Side chain choices in a nanobody against an archease domain protein

A glutamate on one strand of the target, an archease domain-containing protein from Actinomycetes, was the most distinctive residue of this site, with all three CDR loops of the starting nanobody close around it or its neighbors.

Target sequence: MMTAADPTSGRDRAERGHRALPHTADLRIEAWAPTREGCLAEAVAATVEAFADPAGARPSREHLVELGGAGAEDRLVALLDEVVYRLDSAGEVPVATEVTWLPEGLRVRLAMADAASLAVTGAVPKAVTWHRLEFGGGPSGWRCAVTLDV

Starting nanobody: QVQLVESGGGSVQAGGSLRLSCAASGSTISKYFMAWFRQAPGKGREGVAVIFASGFYMDAVKGRFTISQDNAKNTLYLQMNSLKPEDTAMYYCAASNATSLDLGDLDPDDFDYWGQGTQVTVSS

Modelled complex:
Amino acid sequence: MMTAADPTSGRDRAERGHRALPHTADLRIEAWAPTREGCLAEAVAATVEAFADPAGARPSREHLVELGGAGAEDRLVALLDEVVYRLDSAGEVPVATEVTWLPEGLRVRLAMADAASLAVTGAVPKAVTWHRLEFGGGPSGWRCAVTLDV
Amino acid sequence: QVQLVESGGGSVQAGGSLRLSCAASGSTISKYFMAWFRQAPGKGREGVAVIFASGFYMDAVKGRFTISQDNAKNTLYLQMNSLKPEDTAMYYCAASNATSLDLGDLDPDDFDYWGQGTQVTVSS
């Protein structure tokens, strides 16, 4: 029987070897504010602060981004995906964020600093996950919790 | 697509205050980078303030001027305090179609829509 799901059956590997191990380097962030827009802005700040110290950072560029999303959780994920995307693609992070809630999604202003200009304090997020995603409003305001792959 | 009309200019003595308004129509100002420029006699247009997630200002006006907007009224404002004779200029409201804007000195060429301007004259 040939096992198509086992690509590492080579003879040379019996005396020496390597393998990838499953890893889950997760970080969980929490953010809250009196409004849903404020909570989203705090979630962006928490994502950056998970790995970098933005204190005293001077933004050099601003982006005006329109994001989709049918519901609140979809929009939270879309926003944090945008942050991770810009970090990965351009080496920049938001140090100030303004969120506008629209019928079809979000309009977001992100004031960006070069990530290289910040002191690194933790693992850089690779992805936003849906695992145990929370975003909702209640008597004491809005709160979210997000699990990041790092 | 957006039309911009400034108002609130006038003559004031040094140390006084003025509030400029820029009423927008045809589109919502929240879609644009919105800024104030000014042009003094014999000079080119220079950026005064731009509204971002936080306001950015030219050095000469920091601490004295405040840019703000009211999305419900579709109006951009410039509150000008502690006015000086060197603030005398035609003031213009401007909007940019750009989805990104560098936060250095504002380049008038990056802005697509302009009002006709409102005159501010500050006497000593």

Numbering runs sequentially along each chain, with no antibody scheme. All structures and binding effects here were computed and would need experiments to confirm them.

The glutamate was E62, in the target stretch from P59 to L64. The rest of the site comprised the target's strand residues A96 to E98, R107 and R109 to A111. Each mutant was built on the current lead and compared with it.

The first mutant combined S to Y at position 30 in CDR1 with F to W at position 52 in CDR2. S30 had hydrogen bonded to the target's R107 and, through the backbone, to R109, while F52 lay against E62. The pair was predicted to be severely damaging. No reliable binding pose emerged, possibly because the larger rings did not fit, though neither change could be blamed individually.

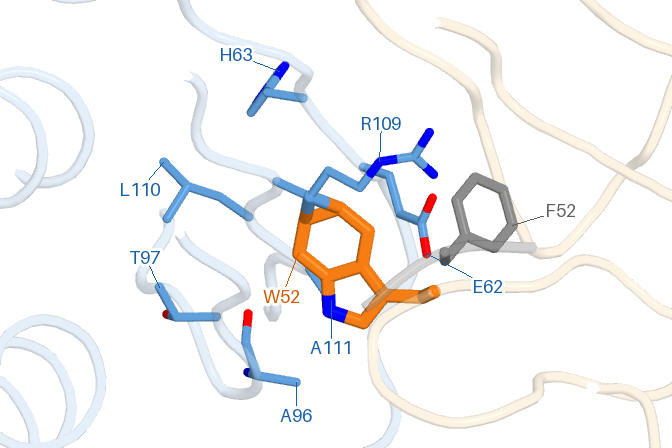
F to W at position 52 near the target's E62, H63 and R109, with the old side chain gray, the new one orange and target residues blue. The close-ups each come from a single predicted structure, whose polar contacts are dashed; some don't hold up in repeat predictions, and the text doesn't count them.

Next came F to I at position 56 in CDR2, where the phenylalanine only grazed the target's P59. This was predicted to be tolerated, with no real gain, and was not kept. Isoleucine brushed P59 just as lightly, suggesting that the ring had contributed little.

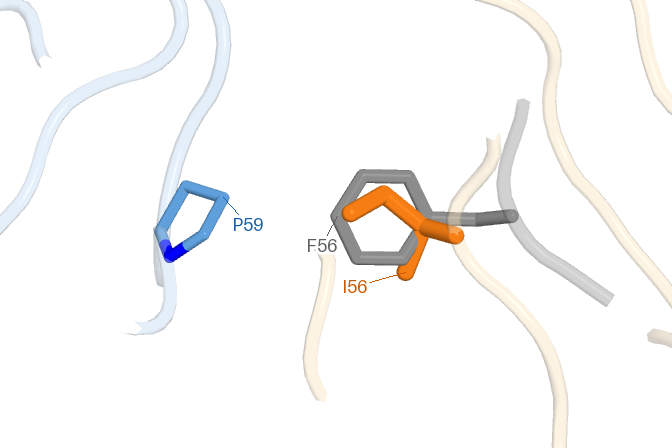
F to I at position 56, beside the target's P59.

In CDR1, F to N at position 33 replaced a ring that rested on the target's E62, H63 and L64. The predicted damage was large. The mutant had no dependable pose, probably because a small polar amide could not cover the strand as the broad, nonpolar ring had.

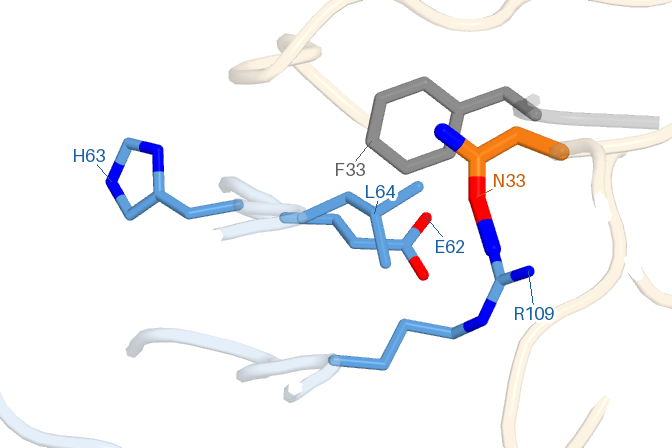
F to N at position 33, with the target's E62, H63, L64 and R109.

Y to F at position 32 was then paired with L to P at position 101 in CDR3. Y32 had a backbone hydrogen bond with the target's R109, and L101 bonded main chain to main chain with E62. Together they were predicted to be very damaging, and the pose became uncertain. Proline lacks an amide hydrogen and restricts the backbone, so it may have disrupted the pairing with E62, but it was not tested alone.

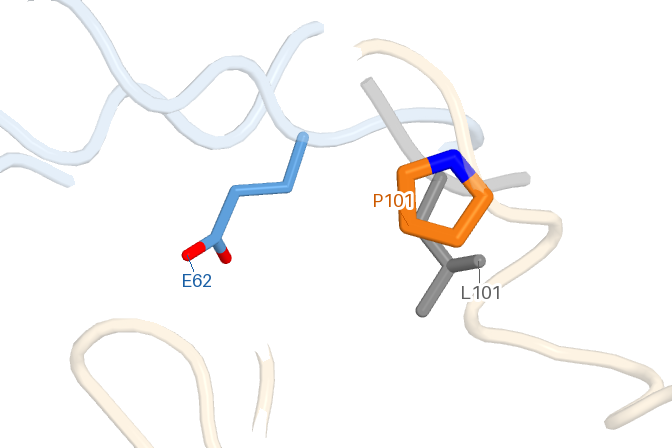
L to P at position 101 beside the target's E62, with the mutant overlaid on the earlier design's pose.

Another mutant joined Y to V at position 32 with S to H at position 100. The tyrosine had made its backbone bond with the target's R109, and the serine had hydrogen bonded to H63. This combination was predicted to be damaging. No trustworthy pose showed whether the lost ring or the bulkier histidine was responsible.

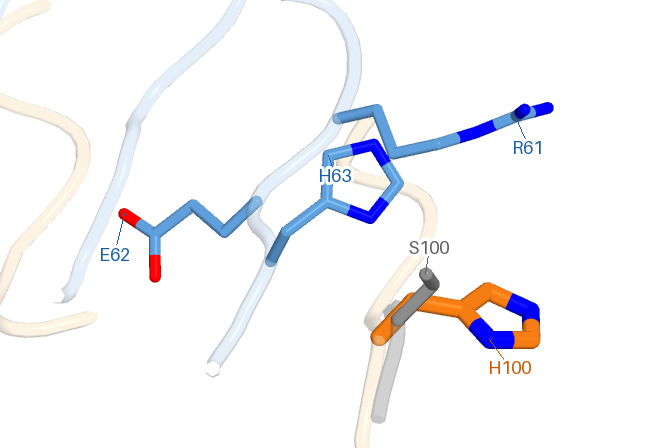
S to H at position 100, with the target's R61, E62 and H63.

F to L at position 52 exchanged the ring lying against the target's E62 for a branched aliphatic group. It was predicted to be strongly advantageous, and this mutant became the current lead. Leucine leaned on the same glutamate, so the contacts did not explain the gain. It may simply have fitted more comfortably in this version of the loop.

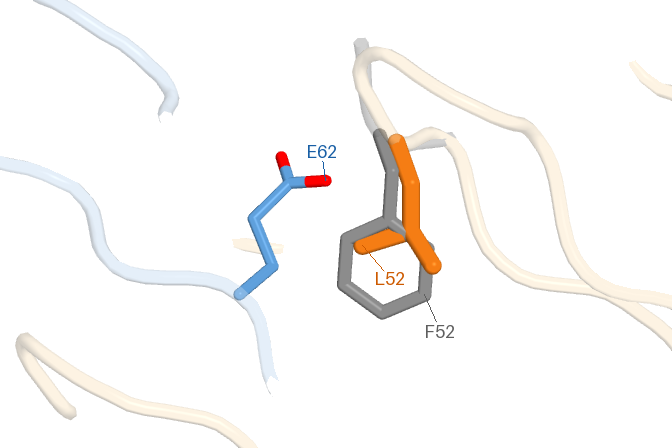
F to L at position 52, against the target's E62.

On that background, A to I at position 53 came with N to S at position 97. The alanine had a backbone hydrogen bond with the target's E62 and touched its A96 and T97, while the binder's N97 had no lasting target contact. The prediction was advantageous, and both changes entered the current lead. Isoleucine kept the bond and extended the packing to E62, E98, R109, L110 and A111, whereas the serine stayed off the target. Better filling of this patch was the likely reason, although the two changes were not separated.

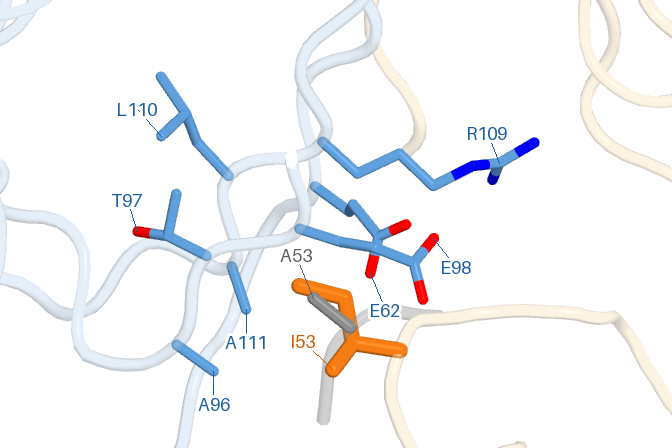
A to I at position 53, among the target's E62, A96 to E98 and R109 to A111.

L to H at position 52 put a polar ring where leucine had leaned on the target's E62. This was predicted to be damaging. Histidine still touched E62 and added a hydrogen bond to it, but the binder's I53 lost its packing there. The new bond apparently did not repay that loss or the cost of taking polar groups out of water.

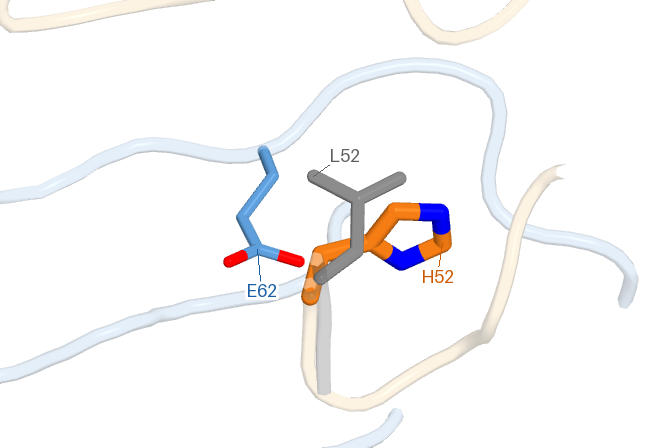
L to H at position 52, next to the target's E62.

I to P at position 53 was combined with F to Y at position 111. The isoleucine had filled its patch and held the backbone bond with the target's E62, while the binder's F111 had no stable target contact. Heavy damage was predicted. Proline touched only A96, T97, E98 and R109 and lost the bond, and the tyrosine made no stable contact either, which pointed toward the proline.

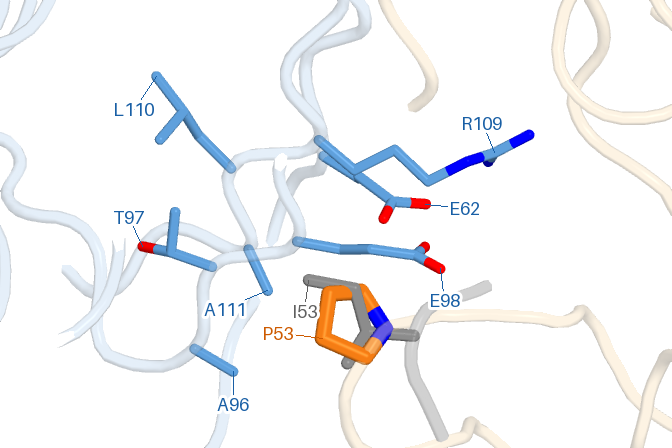
I to P at position 53, with the target's E62, A96 to E98 and R109 to A111.

F to V at position 33 swapped the ring covering the target's E62, H63 and L64 for a small hydrophobic side chain. It was predicted to be highly damaging, leaving no credible pose. Taken with the asparagine result, this suggested that the position needed the size and shape of phenylalanine as well as its nonpolar character.

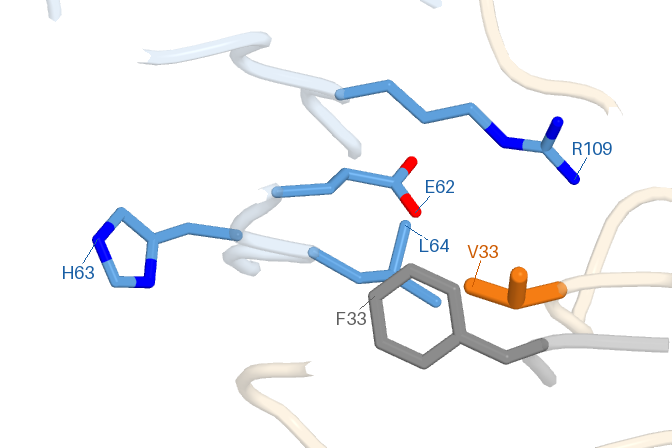
F to V at position 33, near the target's E62, H63, L64 and R109.

I to P at position 53 was also tried alone, again replacing the residue that bonded to the target's E62 and spanned the neighboring strands. By itself it was predicted to be severely damaging. Packing shrank to A96, T97 and E98, and the backbone bond vanished, as expected if it relied on the amide hydrogen that proline lacks. The change at 111 was therefore not needed to explain the earlier loss.

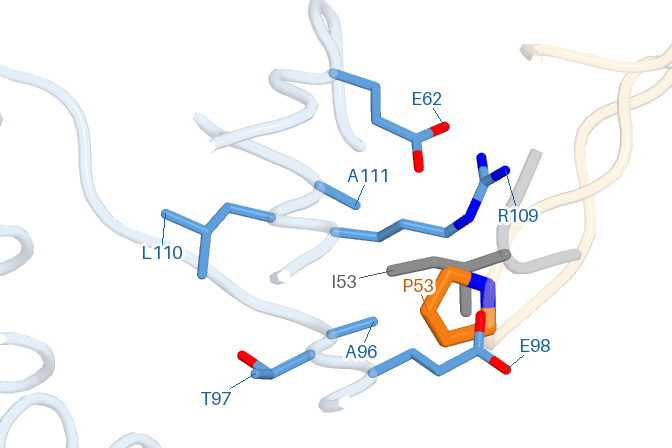
I to P at position 53 as a single change, facing the target's E62, A96 to E98 and R109 to A111.

With I to Y at position 53, an aromatic ring took the place of the isoleucine nestled between the target's E62, A96 to E98 and R109 to A111. The prediction was again very damaging. Tyrosine preserved the backbone bond but packed only on P59, A96 and A111. The bond alone was evidently insufficient, and the long, flat ring probably could not settle into the same space.

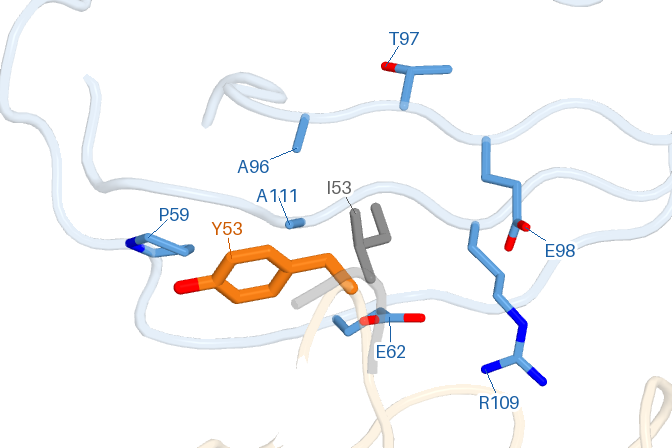
I to Y at position 53, with the target's P59, E62, A96 to E98, R109 and A111.

L to F at position 52 was then paired with S to T at position 100, residues that had packed on the target's E62 and hydrogen bonded to H63, respectively. The pair was predicted to be tolerated, about level with the current lead, and was not adopted. Phenylalanine touched E62 while I53 lost its packing there, and threonine kept the H63 bond and added packing on R61 and H63. A gain at 100 may have offset a loss at 52, or phenylalanine may have cost less in the altered loop.

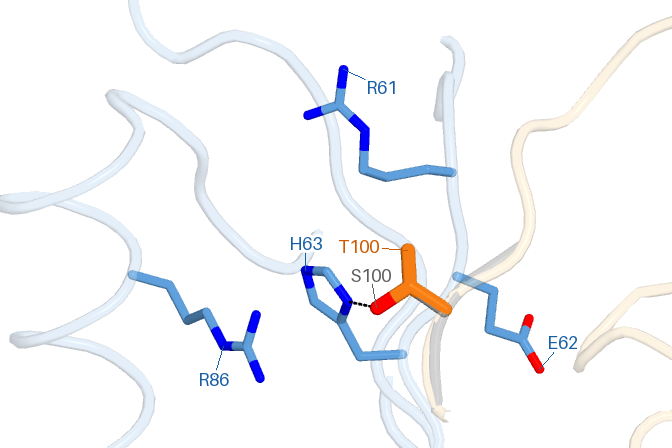
S to T at position 100, with the target's R61, E62, H63 and R86.

Two CDR2 changes followed, I to M at position 51 and S to K at position 54. I51 had only skimmed the target's R109, and S54 had no persistent contact. They were predicted to be advantageous, and both were carried into the current lead. Methionine still just skimmed R109 and lysine found no steady partner, so the contacts offered no explanation and neither change could take the credit.

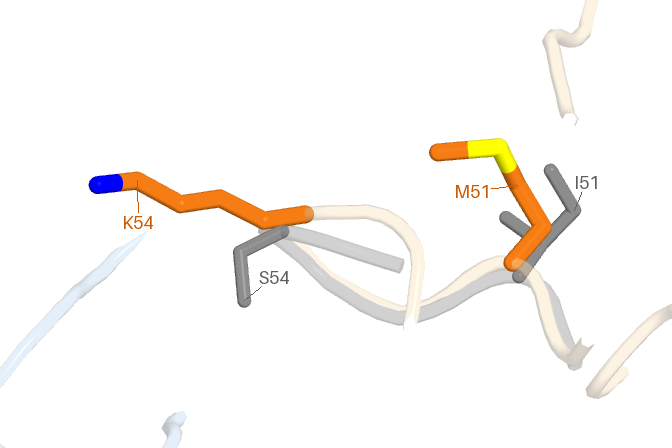
I to M at position 51 and S to K at position 54, with no target residue near enough to draw.

I to G at position 53 removed the side chain that, in this lead, packed on the target's E62, A96 to E98, R109 and L110. The change was predicted to be strongly damaging. No pose could be assigned with confidence, plausibly because glycine both emptied the patch and loosened the loop.

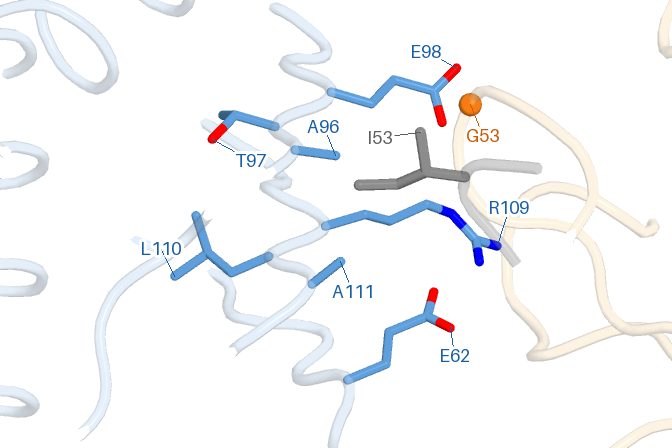
I to G at position 53, opposite the target's E62, A96 to E98 and R109 to A111.

F to W at position 33 and I to W at position 53 enlarged two residues at once. F33 now rested on the target's E62 and L64, and I53 occupied its usual patch. Severe damage was predicted, with no reliable pose. Crowding seemed likely, in line with tyrosine at 53, but the effect of tryptophan at 33 could not be judged separately.

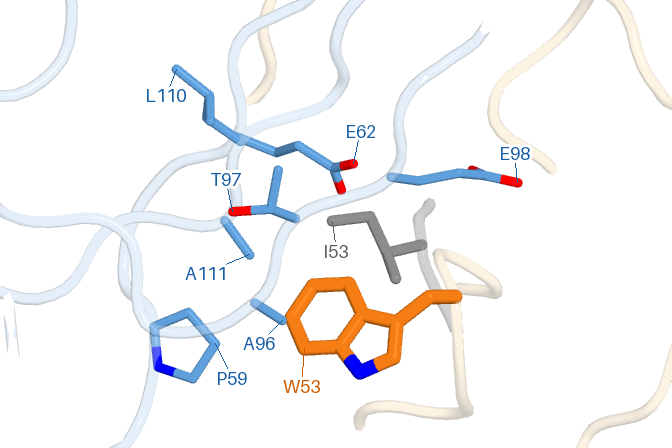
I to W at position 53, with the target's P59, E62, A96 to E98, L110 and A111.

L to F at position 52 was also combined with I to G at position 53. The leucine had touched only the target's E62, while the isoleucine had bonded to it and covered the adjoining strands. This mutant was predicted to be very damaging. F52 moved onto the vacated patch, touching A96 to E98, R109 and A111 as well as E62. G53 made a backbone bond with E98 instead of E62, and the binder's L103 gained contact with E62. The loop appeared to have shifted, and the ring seemed a poor substitute for isoleucine there.

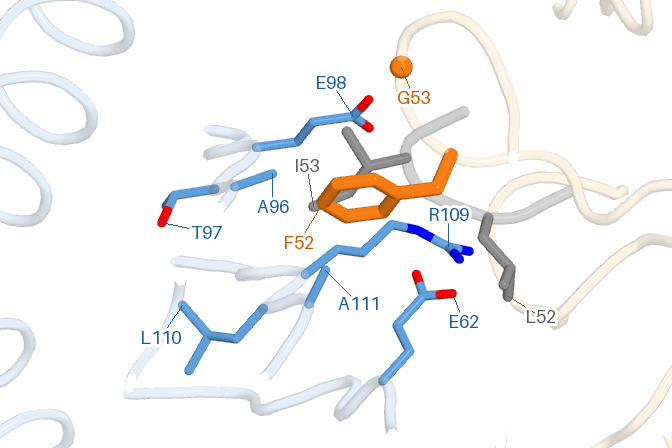
I to G at position 53 and L to F at position 52, with the target's E62, A96 to E98 and R109 to A111.

The best design overall carried M51, L52, I53, K54 and S97. It was predicted to bind far better than the starting nanobody, and its modelled interface was a confident one.

Final nanobody: QVQLVESGGGSVQAGGSLRLSCAASGSTISKYFMAWFRQAPGKGREGVAVMLIKGFYMDAVKGRFTISQDNAKNTLYLQMNSLKPEDTAMYYCAASSATSLDLGDLDPDDFDYWGQGTQVTVSS

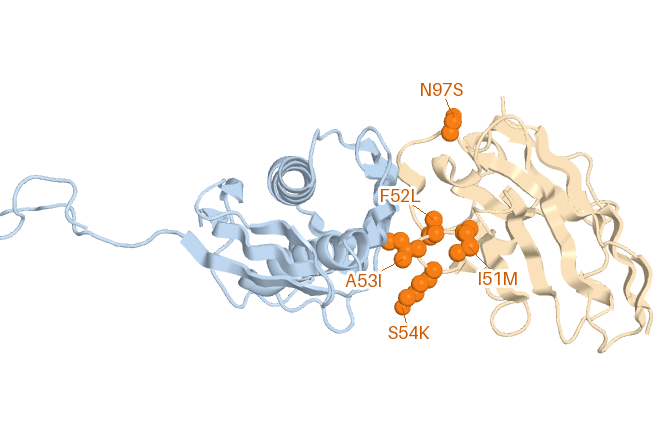
The whole final complex, with the target pale blue, the binder pale orange and side chains that differ from the start as orange spheres.

The predictions favored a binder that followed the target's S60 to L64 strand with CDR3, using main chain bonds from T99 to L64, L101 to E62 and L103 to S60. The binder's D102 added a salt bridge with R61, and a small hydroxyl side chain at 100 bonded to H63. In CDR1, S30, K31 and Y32 held the target's R107 and R109, although these positions were never changed singly.

The clearest predicted preferences lay around the target's E62: phenylalanine at binder position 33, leucine at 52, and a medium, branched hydrophobic residue such as isoleucine at 53, with its backbone free to hydrogen bond. The predictions argued against small residues at 33, histidine at 52, and glycine, proline or large aromatics at 53. Proline at 101 was also suspect, though it was seen only in a double mutant.